A nanobody against LolD, edit by edit

The starting design is a 121-residue nanobody directed at LolD, the lipoprotein-releasing system ATP-binding protein from Leptospiraceae. Every structure and binding outcome here is computed rather than measured.

Target: MIRIRNLEKNYRIGSTFVNALKNVSLEVSESQFVTLMGPSGSGKSSLLNILASIDKPDQGSVEVFGFNLNTLTQKELNHYRRSTVGIIFQFFNLLPYLSALENVSLPLYLAGVPTNLAHKRAALCLEMVGLKERILHKPTELSGGEQQRVAIARSIVHNPKLLLADEPTGNLDSDTSHKIMELLLHLRKENGFTLWIVTHNPAIGSLGDLQIHMKDGKMLDES

Starting nanobody, numbered sequentially rather than by an antibody scheme: QVQLQESGGGLVQAGGSLRLSCAASRSLSSGTIMNWYRQPPGMQRELVATIIGGGVTEYADSVKGRFTISRDRARNTVYLQMNSLKPEDTGVYYCNAEEIDLFRSRTDSYWGQGTQVTVSS

Structure prediction before any mutation:
Amino acid sequence: MIRIRNLEKNYRIGSTFVNALKNVSLEVSESQFVTLMGPSGSGKSSLLNILASIDKPDQGSVEVFGFNLNTLTQKELNHYRRSTVGIIFQFFNLLPYLSALENVSLPLYLAGVPTNLAHKRAALCLEMVGLKERILHKPTELSGGEQQRVAIARSIVHNPKLLLADEPTGNLDSDTSHKIMELLLHLRKENGFTLWIVTHNPAIGSLGDLQIHMKDGKMLDES
Amino acid sequence: QVQLQESGGGLVQAGGSLRLSCAASRSLSSGTIMNWYRQPPGMQRELVATIIGGGVTEYADSVKGRFTISRDRARNTVYLQMNSLKPEDTGVYYCNAEEIDLFRSRTDSYWGQGTQVTVSS
Repeated sequence: MIRIRNLEKNYRIGSTFVNALKNVSLEVSESQFVTLMGPSGSGKSSLLNILASIDKPDQGSVEVFGFNLNTLTQKELNHYRRSTVGIIFQFFNLLPYLSALENVSLPLYLAGVPTNLAHKRAALCLEMVGLKERILHKPTELSGGEQQRVAIARSIVHNPKLLLADEPTGNLDSDTSHKIMELLLHLRKENGFTLWIVTHNPAIGSLGDLQIHMKDGKMLDES
Repeated sequence: QVQLQESGGGLVQAGGSLRLSCAASRSLSSGTIMNWYRQPPGMQRELVATIIGGGVTEYADSVKGRFTISRDRARNTVYLQMNSLKPEDTGVYYCNAEEIDLFRSRTDSYWGQGTQVTVSS
């Protein structure tokens, strides 16, 4: 369960304030597939950053699977990120000198998991995304679709309850984008995590169980 | 901010050995990637060895079997054991640490000032 109540977020840019989120309220059930759409500057990235605990709310409350993000210490926020949340980016953000196996192992290394256990889990996740035969390849040896599959494996290796994706197919052709979306939906069904996708693509947005549109920091009503 | 200090360089005859050390100013997580680079005279800096995860290592082909990277977390120190040294191993050796923030999609890179290794024939 994700509960957002009267959420506000402002940023200071030079001498001005930008009101990025304006009184946003929302509830999301566990294992739901959420799509969040809106134009540039709508607040969709700010909301994702707050759920990822990269930014803090200025007002209101955000509760994610029992974690009240407003009140957590930095140590508790580190635990939240290591136990509950996975994140996927549009541009993959793989380390080019590391193999797929090593890239997927990174969240476990950061959590202090011994190397042999991290590698064992990472290899399993790479098999789940269809890359069993390429786990030792470096990003330069992989297609864009294969690189995104590595990024997906990395995002789930620590078994999160919430998977956040920022334009996960935005750097891929339409055929590859379709395959990546099928993979994400399959993994959600098999693992039970809540999937939260930020996108400007209406075809992806229409796939959500809960379809949210934002503009100028506000959620738009659909009546 | 991390400060890295290399030591252990010097003049050595071909076939000899040196052990380089890189001390970090604070504790670094096991997910931090530690590298040794070298810059031969008149050439570009090149990657020599990498260690991550407390034991996963990779080496440049030119040093495989002769060099060994290792990490002592208790001392916040990374080592490069260099055996069977050749004149072509001559150069300035740099320690590098890369701290990774997956959620902010950021890698912070830190470099030491380098230590000179000279291998005479």

CDR3 supplies most of the interface. Its Ile100 and Leu102 cover a hydrophobic patch around LolD's Leu106, Phe103 nestles against LolD's Val85 and Ile87, and Glu98 and Ser105 hydrogen-bond to LolD's Tyr97 and Asn93, respectively. CDR1 and CDR2 both reach target Tyr109, and the binder's Glu58 forms a salt bridge with target Lys138. Each mutant is built on the best design so far, the parent.

The first mutant is Phe103Tyr/Arg104Ser. Phe103 touches target Ala52, Ile54, Arg81, Val85 and Ile87, while Arg104 bonds to the Ile54 backbone and lies near the like-charged Arg81. This variant is predicted to be a far weaker binder than the parent, with no reliable pose. A hydroxyl may suit that greasy site poorly, but the edits cannot be separated.

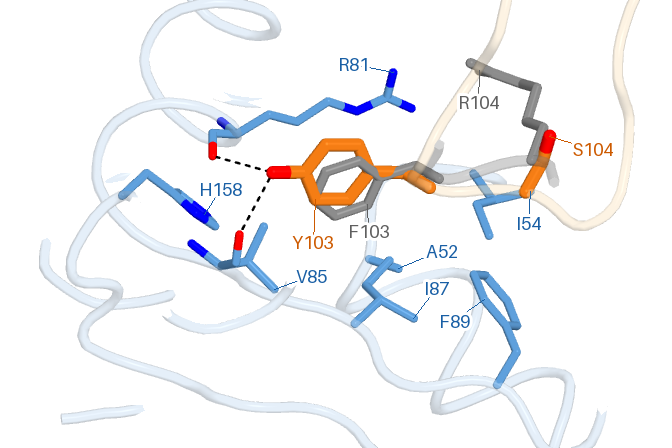
Phe103Tyr/Arg104Ser near target Ile54, Arg81, Val85 and Ile87, with old side chains gray, new ones orange and target residues blue. In every panel, a dashed line is a polar contact in that particular model; the text goes by what most predictions agree on, which may be fewer bonds.

Val56Phe enlarges a CDR2 residue resting on target Thr115. In the model, it appears to leave the nanobody better at binding, and this becomes the parent. The ring spans target Glu102, Thr115 and His119, and its backbone bonds to Thr115, although Phe103 leaves target Ala52. Covering more of this helical surface probably helps.

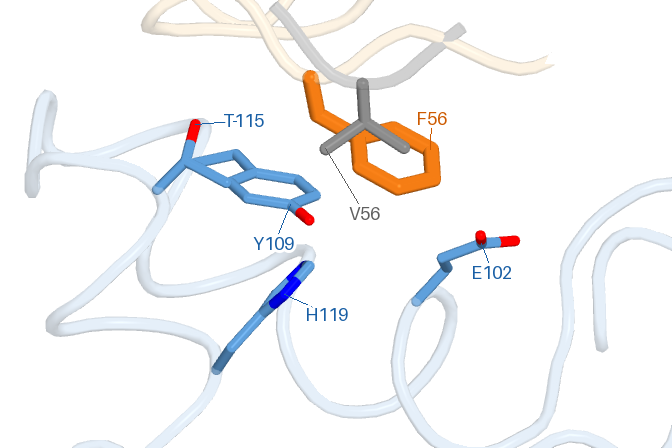
Val56Phe with target Glu102, Tyr109, Thr115 and His119.

Thr50Ile/Phe56Val changes a threonine that grazes target Tyr97 and removes the ring lying across Glu102, Thr115 and His119. Bearing these edits, the nanobody is expected to bind less strongly. Ile50 now leans on Tyr97, Glu98 stops packing there, and Val56 falls short of His119. Giving up the phenylalanine could be explanation enough.

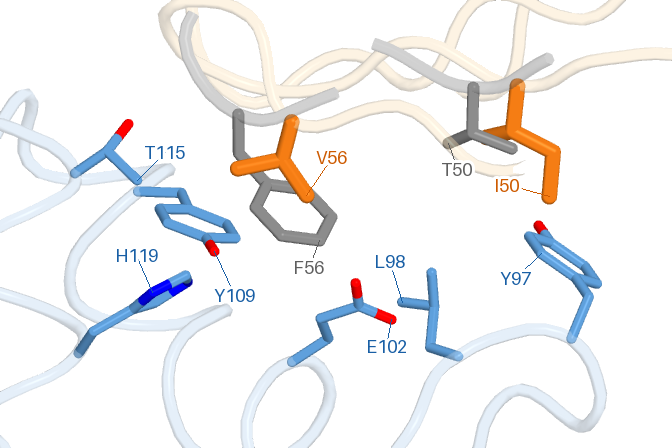
Thr50Ile/Phe56Val with target Tyr97, Glu102, Thr115 and His119.

Glu98Gln neutralizes a side chain that lies against target Tyr97 and hydrogen-bonds to it. This mutant is computed to bind about as strongly as the parent, which stays. Glutamine keeps both interactions, suggesting that the charge is dispensable.

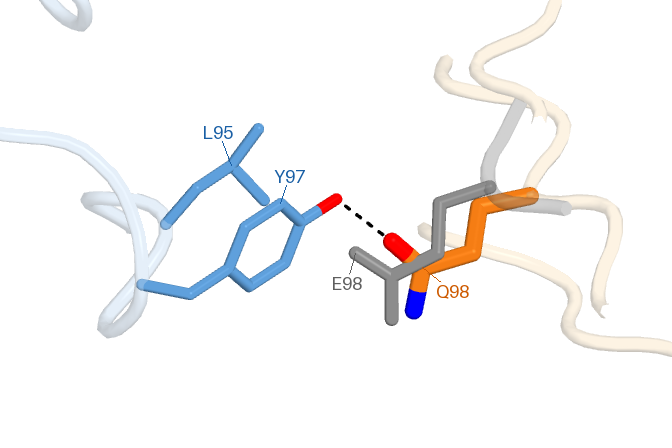
Glu98Gln beside target Leu95 and Tyr97.

Glu98Tyr/Ser105Ile replaces that same Tyr97 partner, along with a serine that touches target Phe89 and bonds to Asn93. The predicted outlook for binding is strongly negative, and no dependable pose emerges. Both replacements are bulkier, and isoleucine lacks serine's hydroxyl, so either could be responsible.

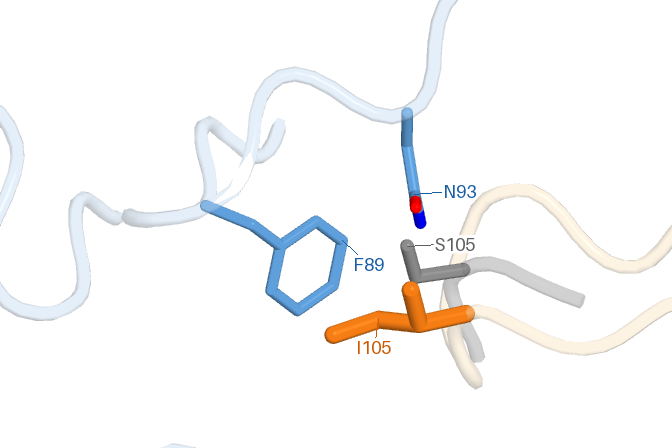
The Ser105Ile edit beside target Phe89 and Asn93.

Asn35Asp puts a charge on a CDR1 residue that only brushes target Tyr97. The mutant is predicted to underperform the parent by a wide margin and cannot be placed confidently. Since the shape hardly changes, I suspect the lost hydrogen-bond donor, or a second carboxylate near the binder's Glu98.

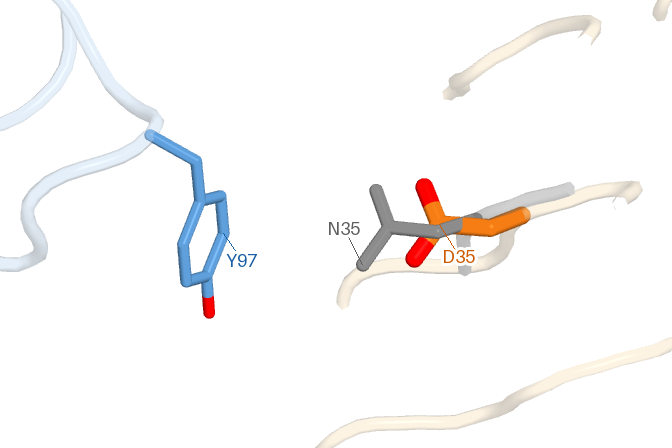
Asn35Asp beside target Tyr97.

Thr50Ser/Glu98Lys alters two neighbors of target Tyr97, the first marginal and the second hydrogen-bonded to it. This variant is modelled as a much weaker binder, without a trustworthy pose. Lysine cannot accept a hydrogen bond from tyrosine, though losing the threonine methyl may also matter.

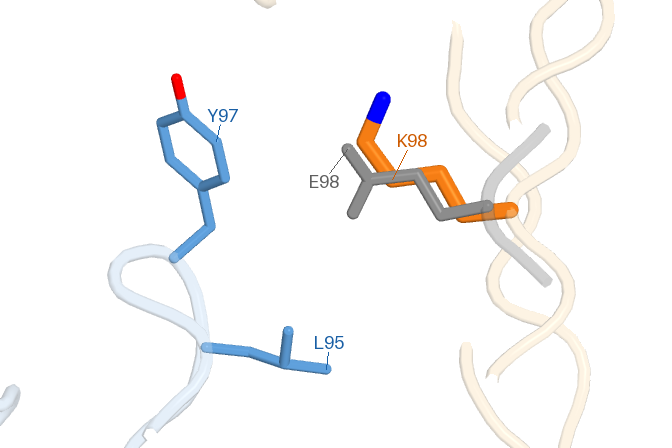
The Glu98Lys edit beside target Leu95 and Tyr97.

Asn35Gly removes the side chain that skims target Tyr97. In the model, this leaves the nanobody worse at binding. Glycine makes no lasting contact and Glu98 no longer packs against Tyr97, although Leu102 and Phe103 pick up target Leu106 and Ala52. The asparagine may help organize the binder around the tyrosine.

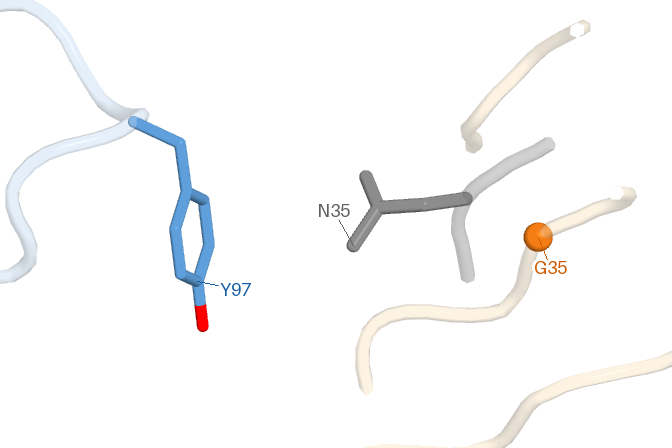
Asn35Gly beside target Tyr97.

Gly31Leu/Ser105Tyr enlarges a glycine at the fringe of target Tyr109 and Leu110, and the serine facing target Phe89 and Asn93. With these edits, predicted binding falls sharply and the pose is uncertain. Crowding at either site is plausible.

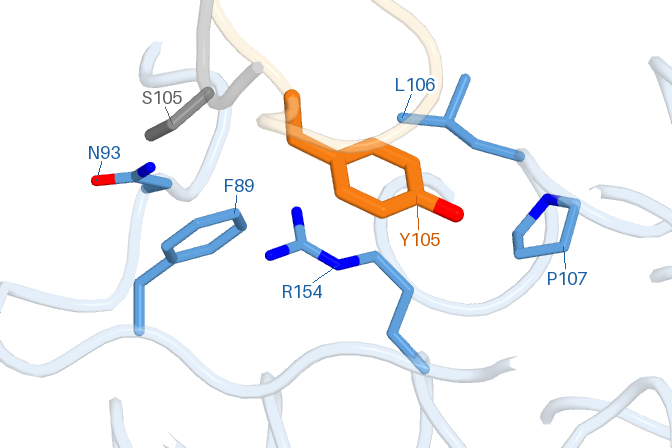
The Ser105Tyr edit with target Phe89, Asn93, Leu106, Pro107 and Arg154.

Phe103Pro replaces the ring seated against target Ile54, Arg81, Val85 and Ile87. This mutant is expected to bind far more weakly than the parent, and it finds no convincing pose. Proline probably both sacrifices packing and constrains the CDR3 backbone.

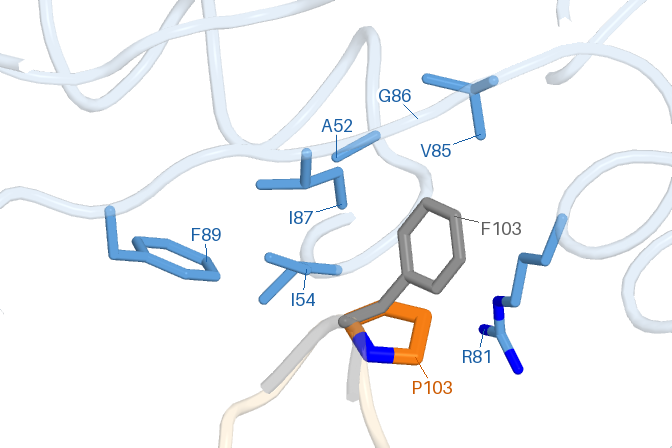
Phe103Pro with target Ile54, Arg81, Val85 and Ile87.

Gly31Ser adds a small polar side chain where the binder just grazes target Tyr109 and Leu110. The computed outlook is positive, and this becomes the parent. Ser31 itself scarcely reaches Leu110. Elsewhere Ile52 gains target Leu106, while CDR3 gives up some packing on target Leu106, Leu110 and Ile54. These contacts do not explain the gain.

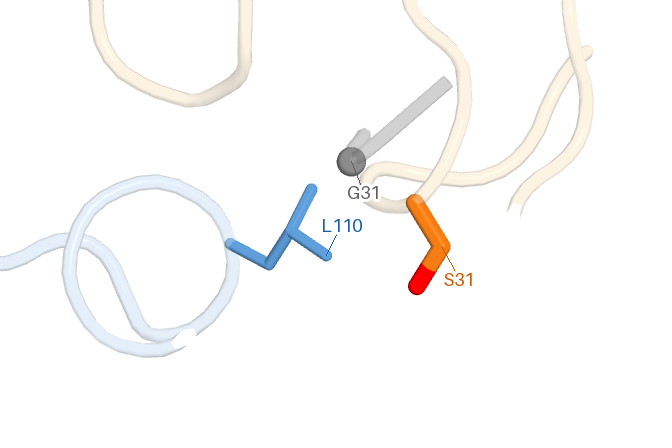
Gly31Ser near target Leu110, with the old binder laid onto the new pose.

Thr50Asn swaps the threonine at the edge of target Tyr97 for an amide. The mutant is predicted to fall far short of the parent, with no reliable placement. So light a contact hardly accounts for that; perhaps the branched threonine supports the nanobody's own strand.

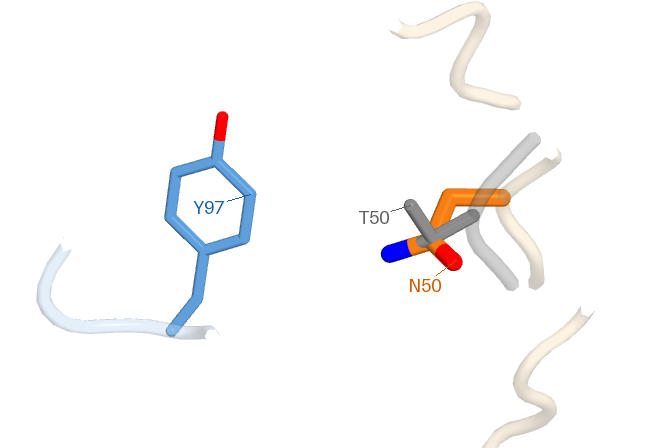
Thr50Asn beside target Tyr97.

Phe103Asn/Arg104Ser replaces the ring on target Arg81, Val85 and Ile87, and the arginine bonded to the backbone of target Ile54. This variant is a weaker binder by prediction. Asn103 still touches Arg81 and Ile87 and bonds to the backbone of target Ala52, but misses Val85. Ser104 touches Ile54 without the hydrogen bond, and Ser31 gains a bond to target Arg82. The new polar contacts apparently do not repay the losses.

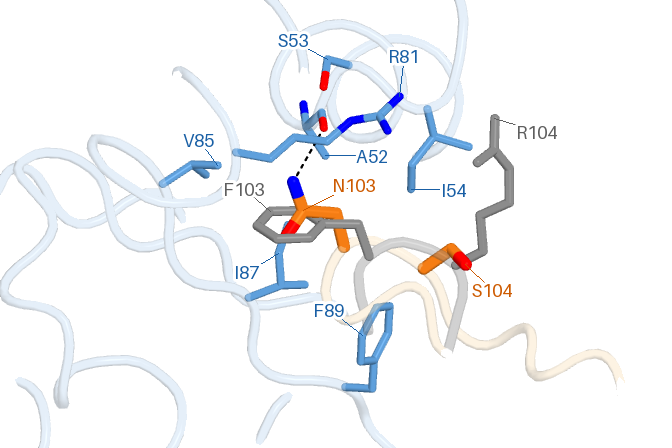
Phe103Asn/Arg104Ser with target Ala52, Ile54, Arg81, Val85 and Ile87.

Ser31Leu puts a larger, hydrophobic side chain where serine brushes target Leu110. In the model, the nanobody becomes far worse at binding. Leucine finds no stable partner on the target, so its bulk may disturb CDR1 while giving nothing back.

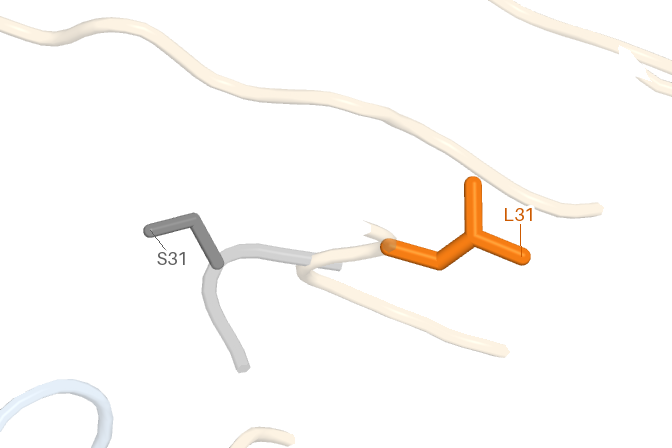
Ser31Leu, with the old binder laid onto the new pose and no target residue close enough to draw.

Glu98Gln/Ser105Asn places amides at the position bonded to target Tyr97 and the one facing target Phe89 and Asn93. Bearing both, the nanobody is predicted to bind far more strongly, and the edits are kept. Gln98 holds Tyr97 as before, and the binder's Asn35 now bonds to it too. Asn105 lies against Phe89 and Asn93, bonds to Asn93 through both side chain and backbone, and adds a bond to the backbone of target Phe91. Glu98Gln alone was neutral in an earlier parent, which points to the Asn105 network, though the two may cooperate.

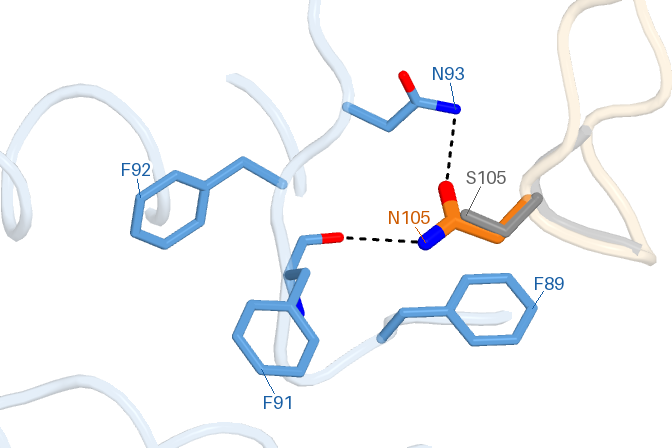
The Ser105Asn edit with target Phe89, Phe91, Phe92 and Asn93.

The best design overall therefore carries Gly31Ser/Val56Phe/Glu98Gln/Ser105Asn. Its modelled interface is confident, and its predicted binding is far better than that of the start.

Final sequence: QVQLQESGGGLVQAGGSLRLSCAASRSLSSSTIMNWYRQPPGMQRELVATIIGGGFTEYADSVKGRFTISRDRARNTVYLQMNSLKPEDTGVYYCNAQEIDLFRNRTDSYWGQGTQVTVSS

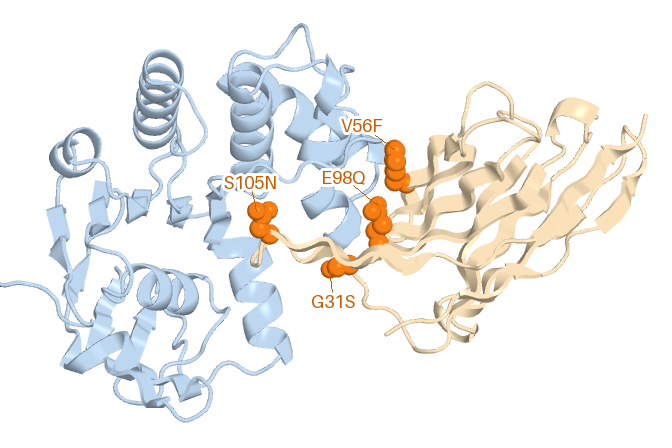
The whole final complex, with LolD pale blue, the nanobody pale orange and the side chains that differ from the start as orange spheres.

Against LolD, the predictions favor hydrophobic packing flanked by well-fitted amides. The binder's Ile52, Ile100 and Leu102 cover the target's leucine-rich patch and Pro107, and Phe103 sits on target Arg81, Val85 and Ile87, with Arg104 holding the Ile54 backbone. Phenylalanine is preferred to valine at binder position 56, where it ends up against target Glu102 and Tyr109. On the polar side, the models favor Asn105 for the target loop at Phe91 and Asn93, and Asn35 with glutamine or glutamate at 98 for target Tyr97. Position 31 does best as serine, and 50 is best left as threonine. The predictions disfavor leucine at 31, aspartate or glycine at 35, asparagine at 50 and proline at 103. Tyrosine or lysine at 98, bulky residues at 105, and polar replacements at 103 alongside Ser104 also fare poorly, though only paired edits speak to those.